# Reshaping a minibinder against a VOC domain protein

The target was a VOC domain-containing protein from an Actinomycetes bacterium, possibly one domain of a longer chain.

Target sequence: MSVSRQSQESLTVSARPTFREPFPILYVGDVQRSIRFYTESLGFEVSYRWPSEGETAFAFLELDPLGIAVSRRRPEHEGRDFELCLYTDDADRAAAQLREAGADEVQPPRDEPWGERRTYLRDPDGSLVHIAQSQ

Its site combined strands bearing aromatic residues, including Tyr48, Trp50 and Phe60, with a loop carrying Pro113 and Trp114. Charged residues such as Glu21, Glu62 and Arg118 added polar character. The binder had 84 residues in three helices.

Starting binder: ESEEERERRRRLLEEMMERFRRQAEEMLRRAARDGDFDGFTFDAPGAYPPLRRFFRDHGADRETRKEYTRKFQRFMQEIMRRLQ

The predicted pose of the binder on its target:
């Protein structure tokens, strides 16, 4: 009975940041090959690529309403084929809440030059999650 | 869509691009003053989605989306060039 009341009270005070616009970042061996597959075979359109000249290292692909990114796989991506990125209204609260939930914080919230505040945490299975706040 | 709405959307997009520019200059200035900025990465794929979300939320037409995506690409290229 007392445990039940304490659980109910903590649930009634809960407030949390919002998360929206999730997309996967797929780590691939050959970015241009992946772009061809998704565009030619599945009907995606490239909405963004980087760098703008030379060998593409990153692309964002659209098949409304889905957006996915493809990025060149690097040794630090070992063990995972993708990472999840989400947007939040409050990166600092999101990082704190995720730490409380057991996520391992890889990078605390930090301002980036392109106008985002970003944090990176691992989920309970070690997958990296990118959390971004537009500023 | 009215001309007023189109003009307002353009002003908001220009403000967003200017905020990006100001933040980048401040971070580059800090990196130059304090040494290398170790947390600066080329894996900033998340930088495009805020612009994508803006287009969706404000109903930007195709020409506006193309114009500002190109501006954003040039901006990102400049940032990465200055970090190297």
């Amino acid at each position: 009975m007392s445990v039940s009341r304490q659980s109910q009270e903590s649930l009634t005070v809960s407030a949390r940041p919002t998360f929206r616009e999730p997309f996967p970042i797929l780590y691939v061996g050959d970015v241009q090959r992946s772009i061809r597959f998704y565009t030619e075979s599945l009907g995606f359109e490239v909405s963004y690529r980087w760098p703008s000249e030379g060998e593409t290292a990153f692309a964002f692909l659209e098949l409304d309403p889905l957006g996915i990114a493809v990025s060149r796989r690097r040794p630090e991506h070992e063990g995972r084929d993708f990472e999840l990125c989400l947007y939040t209204d409050d990166a600092d609260r999101a990082a704190a809440q995720l730490r409380e939930a057991g996520a391992d914080e890889v990078q605390p919230p930090r301002d980036e030059p392109w106008g985002e505040r970003r944090t990176y945490l691992r989920d309970p299975d070690g997958s990296l999650v990118h959390i971004a706040q537009s500023q | 869509e009215s001309e007023e709405e189109r003009e307002r959307r353009r002003r908001l997009l220009e403000e967003m691009m200017e905020r990006f520019r100001r933040q980048a200059e401040e971070m580059l200035r800090r990196a130059a003053r304090d040494g290398d900025f170790d947390g600066f990465t080329f894996d900033a794929p998340g930088a495009y989605p805020p612009l994508r979300r803006f287009f969706r939320d404000h109903g930007a037409d195709r020409e506006t989306r193309k114009e500002y995506t190109r501006k954003f690409q040039r901006f990102m290229q400049e940032i990465m060039r200055r970090l190297q």

All structures and binding outcomes here were computed, not measured. Each mutant was made from, and compared with, the best design so far, called the baseline. Replacements always refer to the binder.

## 1. Positions 27 and 57

Methionine 27 to isoleucine with aspartate 57 to arginine, versus the baseline: the predicted advantage went to the mutant, which became the new baseline. In helix 1, Ile27 kept methionine's packing against target Asp111 and Glu112 but left Pro113. Neither residue at 57 touched the target steadily, and the contacts did not explain the gain.

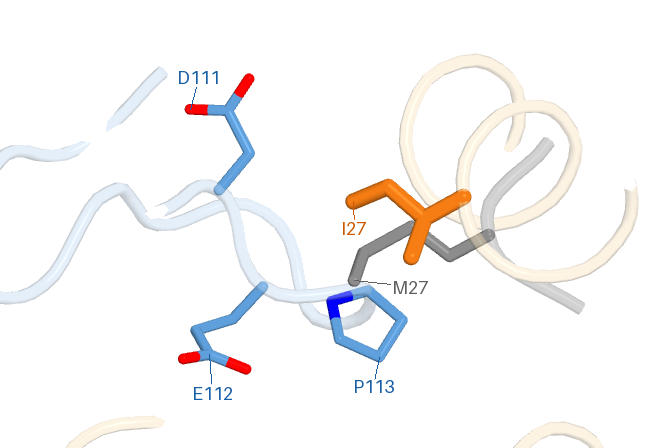
Methionine 27 to isoleucine beside target Asp111, Glu112 and Pro113, with the old side chain gray, the new one orange and the target blue. The close-ups each come from a single predicted structure, whose polar contacts are dashed; the text counts only contacts that most of the models share.

## 2. Positions 42, 43, 45 and 46

Phenylalanine 42 to aspartate, aspartate 43 to methionine, proline 45 to asparagine and glycine 46 to glutamine came together in helix 2. The mutant was predicted to bind far tighter, and all four were kept.

The binder shifted, and Asp42, Met43 and Gln46 all packed against target Trp114. Position 43 gave up a salt bridge to target Arg74, while Asn45 kept target Phe58 but left Ile25. Gln46 also hydrogen-bonded to target Arg118, which glycine had only grazed. Covering the broad tryptophan ring probably helped, though no replacement was tested alone.

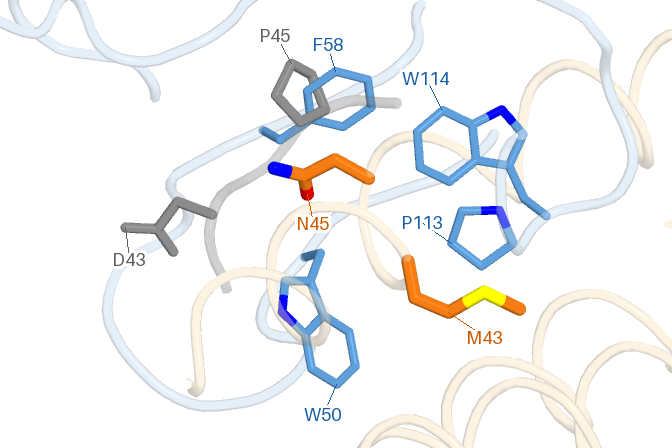
Proline 45 to asparagine and aspartate 43 to methionine near target Trp50, Phe58, Pro113 and Trp114, with the old binder overlaid on the new pose.

## 3. Positions 42, 46, 48 and 62

Aspartate 42 to glutamate, glutamine 46 to methionine, tyrosine 48 to methionine and arginine 62 to tyrosine were predicted to leave a far poorer binder. No reliable pose emerged, so the cause was uncertain. Methionine could not be expected to reproduce the hydrogen bonds from binder Gln46 and Tyr48 to target Arg118 and Ser47, nor tyrosine the salt bridge to target Glu45.

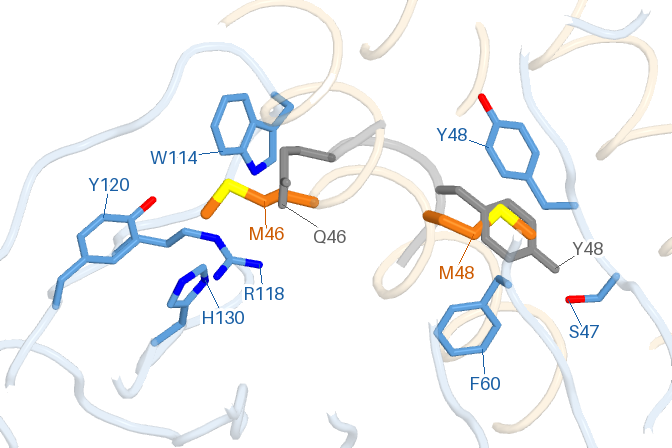
Tyrosine 48 to methionine and glutamine 46 to methionine near target Ser47, Tyr48, Phe60, Trp114 and Arg118.

## 4. Positions 42, 43, 44 and 81

With aspartate 42 to glutamate, alanine 44 to leucine, methionine 43 to glutamine and arginine 81 to histidine, predicted binding went down. Glu42 left target Trp114 for Arg74 and His77, while Gln43 stayed on the ring. Leu44 lost alanine's packing on target Trp50 and its backbone hydrogen bond to target Tyr48, suggesting little room there. Position 81 remained out of contact.

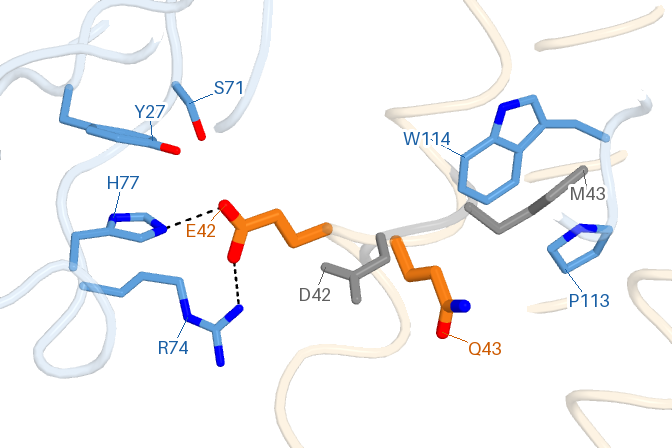
Aspartate 42 to glutamate and methionine 43 to glutamine near target Arg74, His77 and Trp114, with the old binder overlaid on the new pose.

## 5. Positions 46, 72 and 73

After glutamine 46 to aspartate, phenylalanine 72 to tyrosine and glutamine 73 to phenylalanine, the modelled hold was far looser, and the binder could not be placed with confidence. In the baseline, both helix 3 residues had rested on target Tyr48, and Gln73 had hydrogen-bonded to the backbone of target Arg49. Phenylalanine's side chain could not supply that bond, one possible cause.

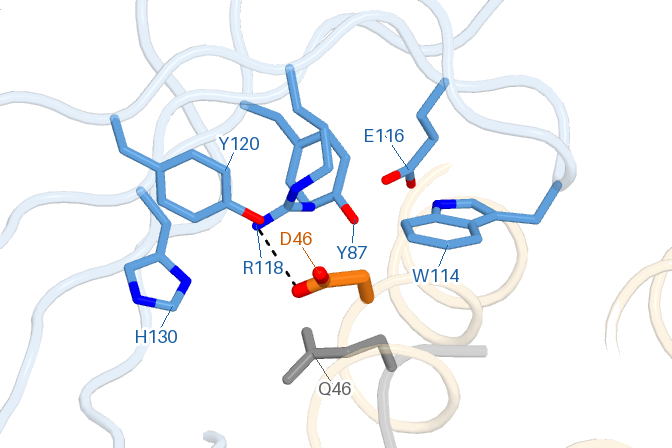
Glutamine 46 to aspartate near target Tyr87, Trp114, Glu116 and Arg118.

## 6. Positions 46, 52, 53 and 81

Glutamine 46 to glutamate, arginine 52 to aspartate, arginine 53 to leucine and arginine 81 to alanine gave the baseline a large predicted advantage. The mutant's pose was uncertain. Binder Arg52 and Arg53 had paired with target Glu62 and Glu21, respectively, so removing both while adding acids may have mismatched this acidic patch.

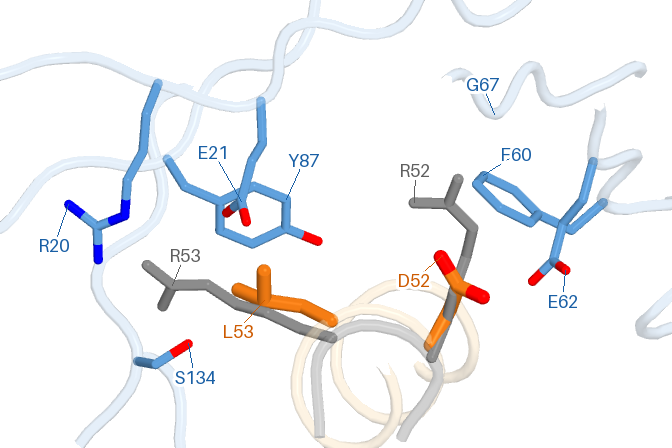
Arginine 53 to leucine and arginine 52 to aspartate near target Arg20, Glu21, Phe60 and Glu62.

## 7. Positions 42 and 52

The mutant combining aspartate 42 to glycine with arginine 52 to serine was predicted to bind far more weakly. Gly42 hardly reached target Trp114. Ser52 hydrogen-bonded to target Glu62 but lost the salt bridge and the packing on target Phe60. Both smaller residues probably left aromatic surface uncovered.

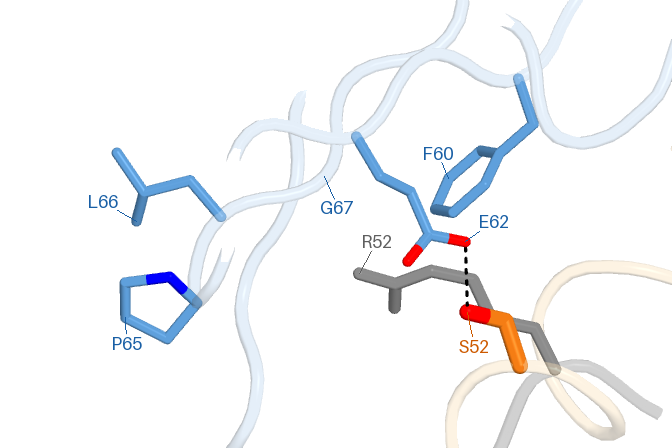
Arginine 52 to serine beside target Phe60 and Glu62.

## 8. Positions 23, 44 and 52

Glutamine 23 to isoleucine, alanine 44 to leucine and arginine 52 to lysine were expected to make a much poorer binder. Without a trustworthy pose, the loss could not be traced. Lysine preserved the charge that had faced target Glu62, but binder Gln23, which had lain on target Pro113, changed too, and leucine may again have crowded target Trp50.

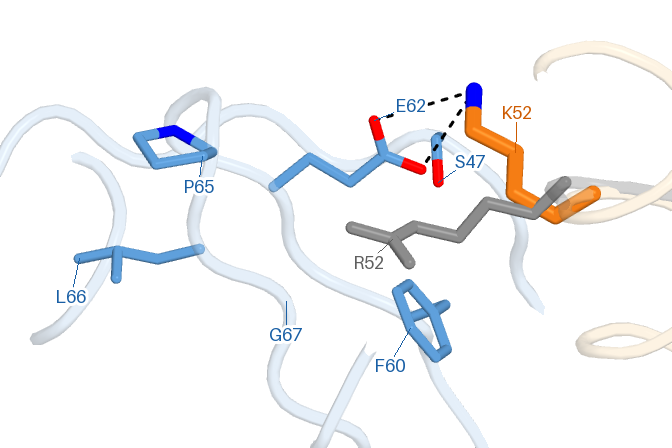
Arginine 52 to lysine near target Ser47, Phe60 and Glu62.

## 9. Positions 28, 41 and 52

With leucine 28 to alanine, threonine 41 to aspartate and arginine 52 to phenylalanine, predicted binding went up, and this mutant became the baseline. Phe52 gave up the salt bridge but packed against target Phe60, Glu62 and Gly67, suggesting that a flat, nonpolar ring suited this patch. Asp41 hydrogen-bonded to target Trp50, where threonine had made no steady contact. Either could have contributed, while position 28 stayed off the interface. Nearby, binder Met43 gained target Pro113, and binder Asp42 slipped from target Trp114.

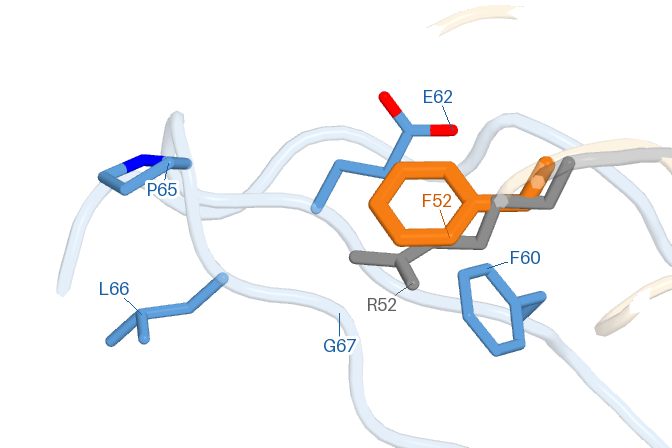
Arginine 52 to phenylalanine beside target Phe60, Glu62 and Gly67.

## 10. Positions 49 and 51

Proline 49 to leucine with leucine 51 to arginine made the modelled hold much looser. Leu49 met target Phe23 and Phe60 as proline had, and position 51 still had no steady partner. However, binder Phe40, Phe52 and Arg56 lost contacts with target Trp50, Gly67 and Pro65, respectively. Losing proline's rigidity or adding a charge may have disturbed helix 2.

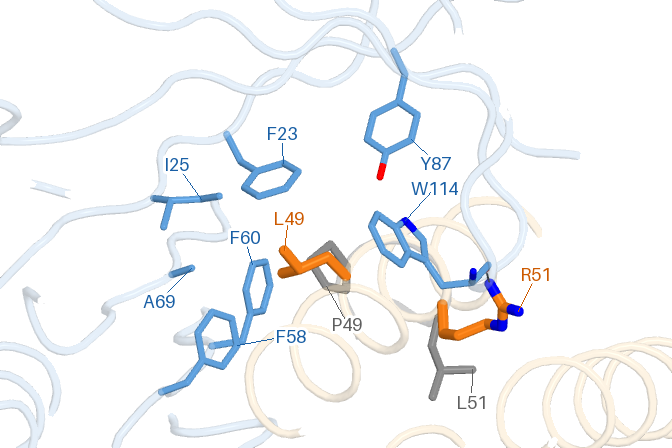
Proline 49 to leucine and leucine 51 to arginine near target Phe23, Phe58 and Phe60.

## 11. Positions 38, 41, 42 and 52

Aspartate 38 to glutamate, aspartate 41 to tryptophan, aspartate 42 to glutamate and phenylalanine 52 to glutamate left the predicted advantage heavily with the baseline. The glutamates at 38, 42 and 52 lay near target Glu76, Glu112 and Glu62, respectively, inviting repulsion. Position 38 lost its salt bridge to target Arg74, position 52 left target Phe60, and Trp41 exchanged the hydrogen bond to target Trp50 for packing.

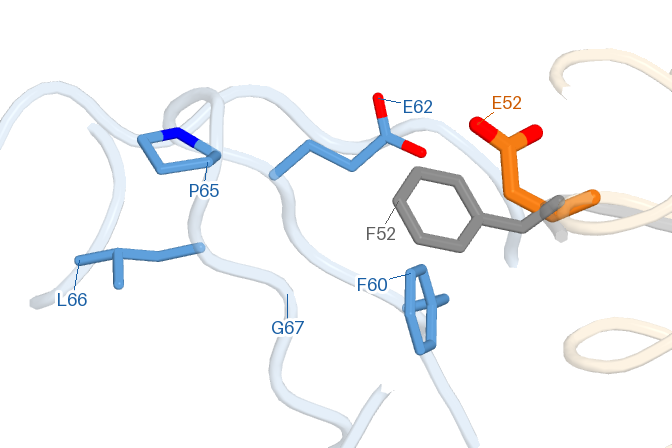
Phenylalanine 52 to glutamate beside target Phe60, Glu62 and Gly67.

## 12. Positions 40, 42, 62 and 81

With phenylalanine 40 to threonine, aspartate 42 to lysine, arginine 62 to histidine and arginine 81 to lysine, the mutant was computed to bind far more weakly. Lys42 reached target Trp114, but target Trp50 lost both the packing from position 40 and the bond from binder Asp41. Salt bridges from 62 and 81 to target Glu45 and Glu53 also vanished, perhaps for want of arginine's reach.

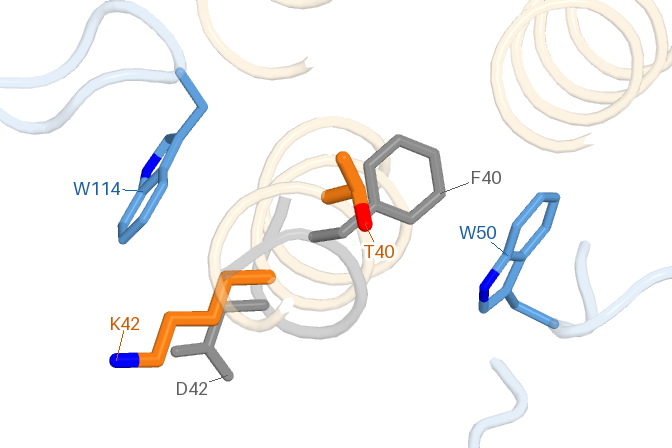
Aspartate 42 to lysine and phenylalanine 40 to threonine near target Trp50 and Trp114.

## 13. Positions 23, 48, 68 and 81

Glutamine 23 to isoleucine, tyrosine 48 to phenylalanine, tyrosine 68 to phenylalanine and arginine 81 to glutamate were predicted to leave a far poorer binder. Ile23 added packing on target Trp114, and position 68 stayed clear. Phe48 kept its packing but lacked the hydroxyl that had bonded to target Ser47. Glu81 faced target Glu53 with like charge, and binder Gln46 lost its bond to target Arg118. These polar losses plausibly outweighed the extra packing.

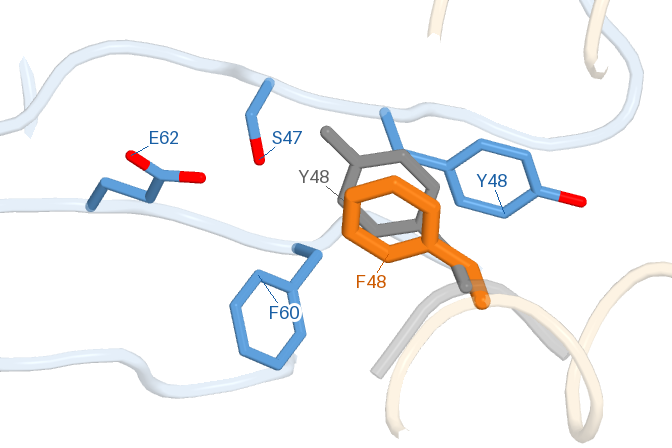
Tyrosine 48 to phenylalanine beside target Ser47, Tyr48 and Phe60.

## 14. Positions 53 and 69

Predicted binding fell with arginine 53 to alanine and threonine 69 to serine. Ala53 still touched target Glu21 and Tyr87 but lost the salt bridge to the former and a hydrogen bond to target Ser134. Ser69 no longer packed on target Tyr48. Relief from the like charge of target Arg20 apparently did not compensate.

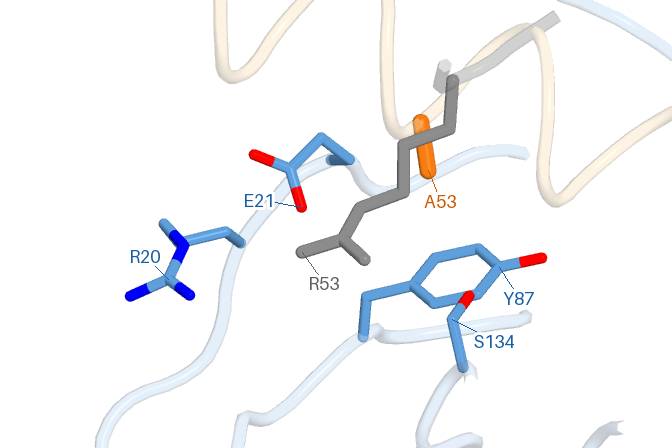
Arginine 53 to alanine near target Arg20, Glu21, Tyr87 and Ser134.

## 15. Positions 23, 51 and 73

Glutamine 23 to isoleucine, leucine 51 to arginine and glutamine 73 to leucine gave a far looser predicted hold, with no dependable pose. As in mutant 5, position 73 lost the amide that had bonded to target Arg49's backbone. The other two replacements had also appeared in weaker mutants, so the cause stayed open.

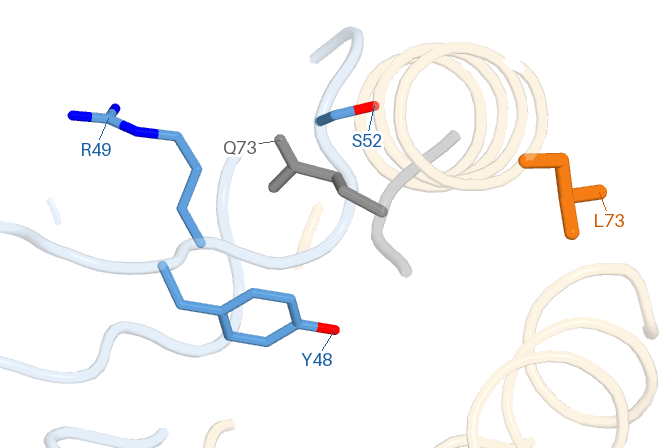
Glutamine 73 to leucine near target Tyr48, Arg49 and Ser52, with the mutant overlaid on the baseline pose.

## 16. Positions 38, 42, 48 and 56

Aspartate 38 to glutamate, aspartate 42 to asparagine, tyrosine 48 to phenylalanine and arginine 56 to lysine, versus the baseline: the predicted advantage went to the baseline. Asn42 packed on target Trp114, and Lys56 added a salt bridge to target Asp64. Glu38 kept target Arg74 but approached target Glu76, and Phe48 again lacked the bond to target Ser47. Those two drawbacks may have outweighed the gains.

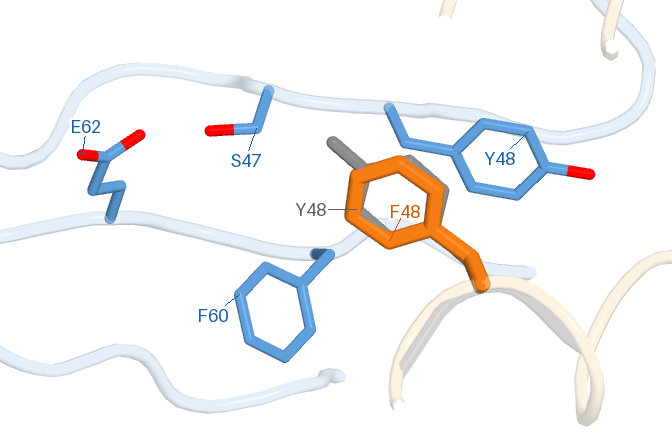
Tyrosine 48 to phenylalanine near target Ser47, Tyr48, Phe60 and Glu62.

## What the predictions favored

The best design was mutant 9, which carried the replacements from mutants 1 and 2 as well. Its interface was modelled confidently, and it was predicted to bind far better than the start.

Final binder: ESEEERERRRRLLEEMMERFRRQAEEIARRAARDGDFDGFDDMANQAYPPLFRFFRRHGADRETRKEYTRKFQRFMQEIMRRLQ

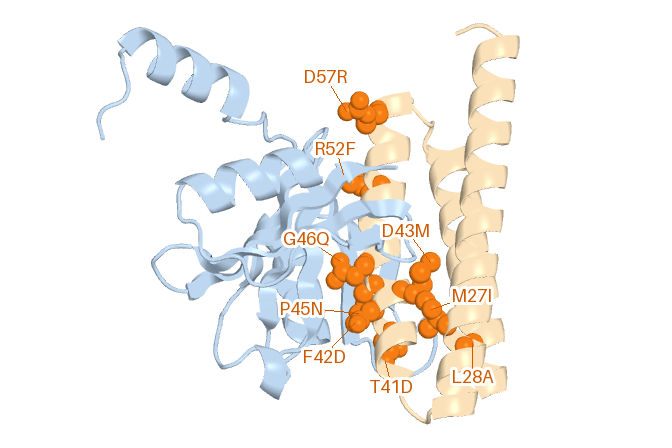
The final complex, with the target pale blue, the binder pale orange and side chains differing from the start as orange spheres.

Because replacements always came in groups, preferences at single positions remained inferences. The predictions favored covering the target's aromatic rings. Binder Phe20, Met43 and Gln46 covered target Trp114, while binder Phe40, Met76, Met80 and a small Ala44 met target Trp50. Binder Pro49 and an aromatic residue at 52 suited target Phe60, and binder Thr69 and Phe72 rested on target Tyr48.

They also favored well-placed hydrogen bonds, from binder Asp41, Gln46, Tyr48 and Gln73 to target Trp50, Arg118, Ser47 and the Arg49 backbone, respectively. Binder arginines at 53 and 57 complemented target Glu21, those at 62 and 81 met target Glu45 and Glu53, and a short acid at 38 paired with target Arg74.

The models argued against bulk at binder position 44, small or acidic residues at 52, glutamate at 38, 42 or 81, and removing the polar groups at 48 and 73.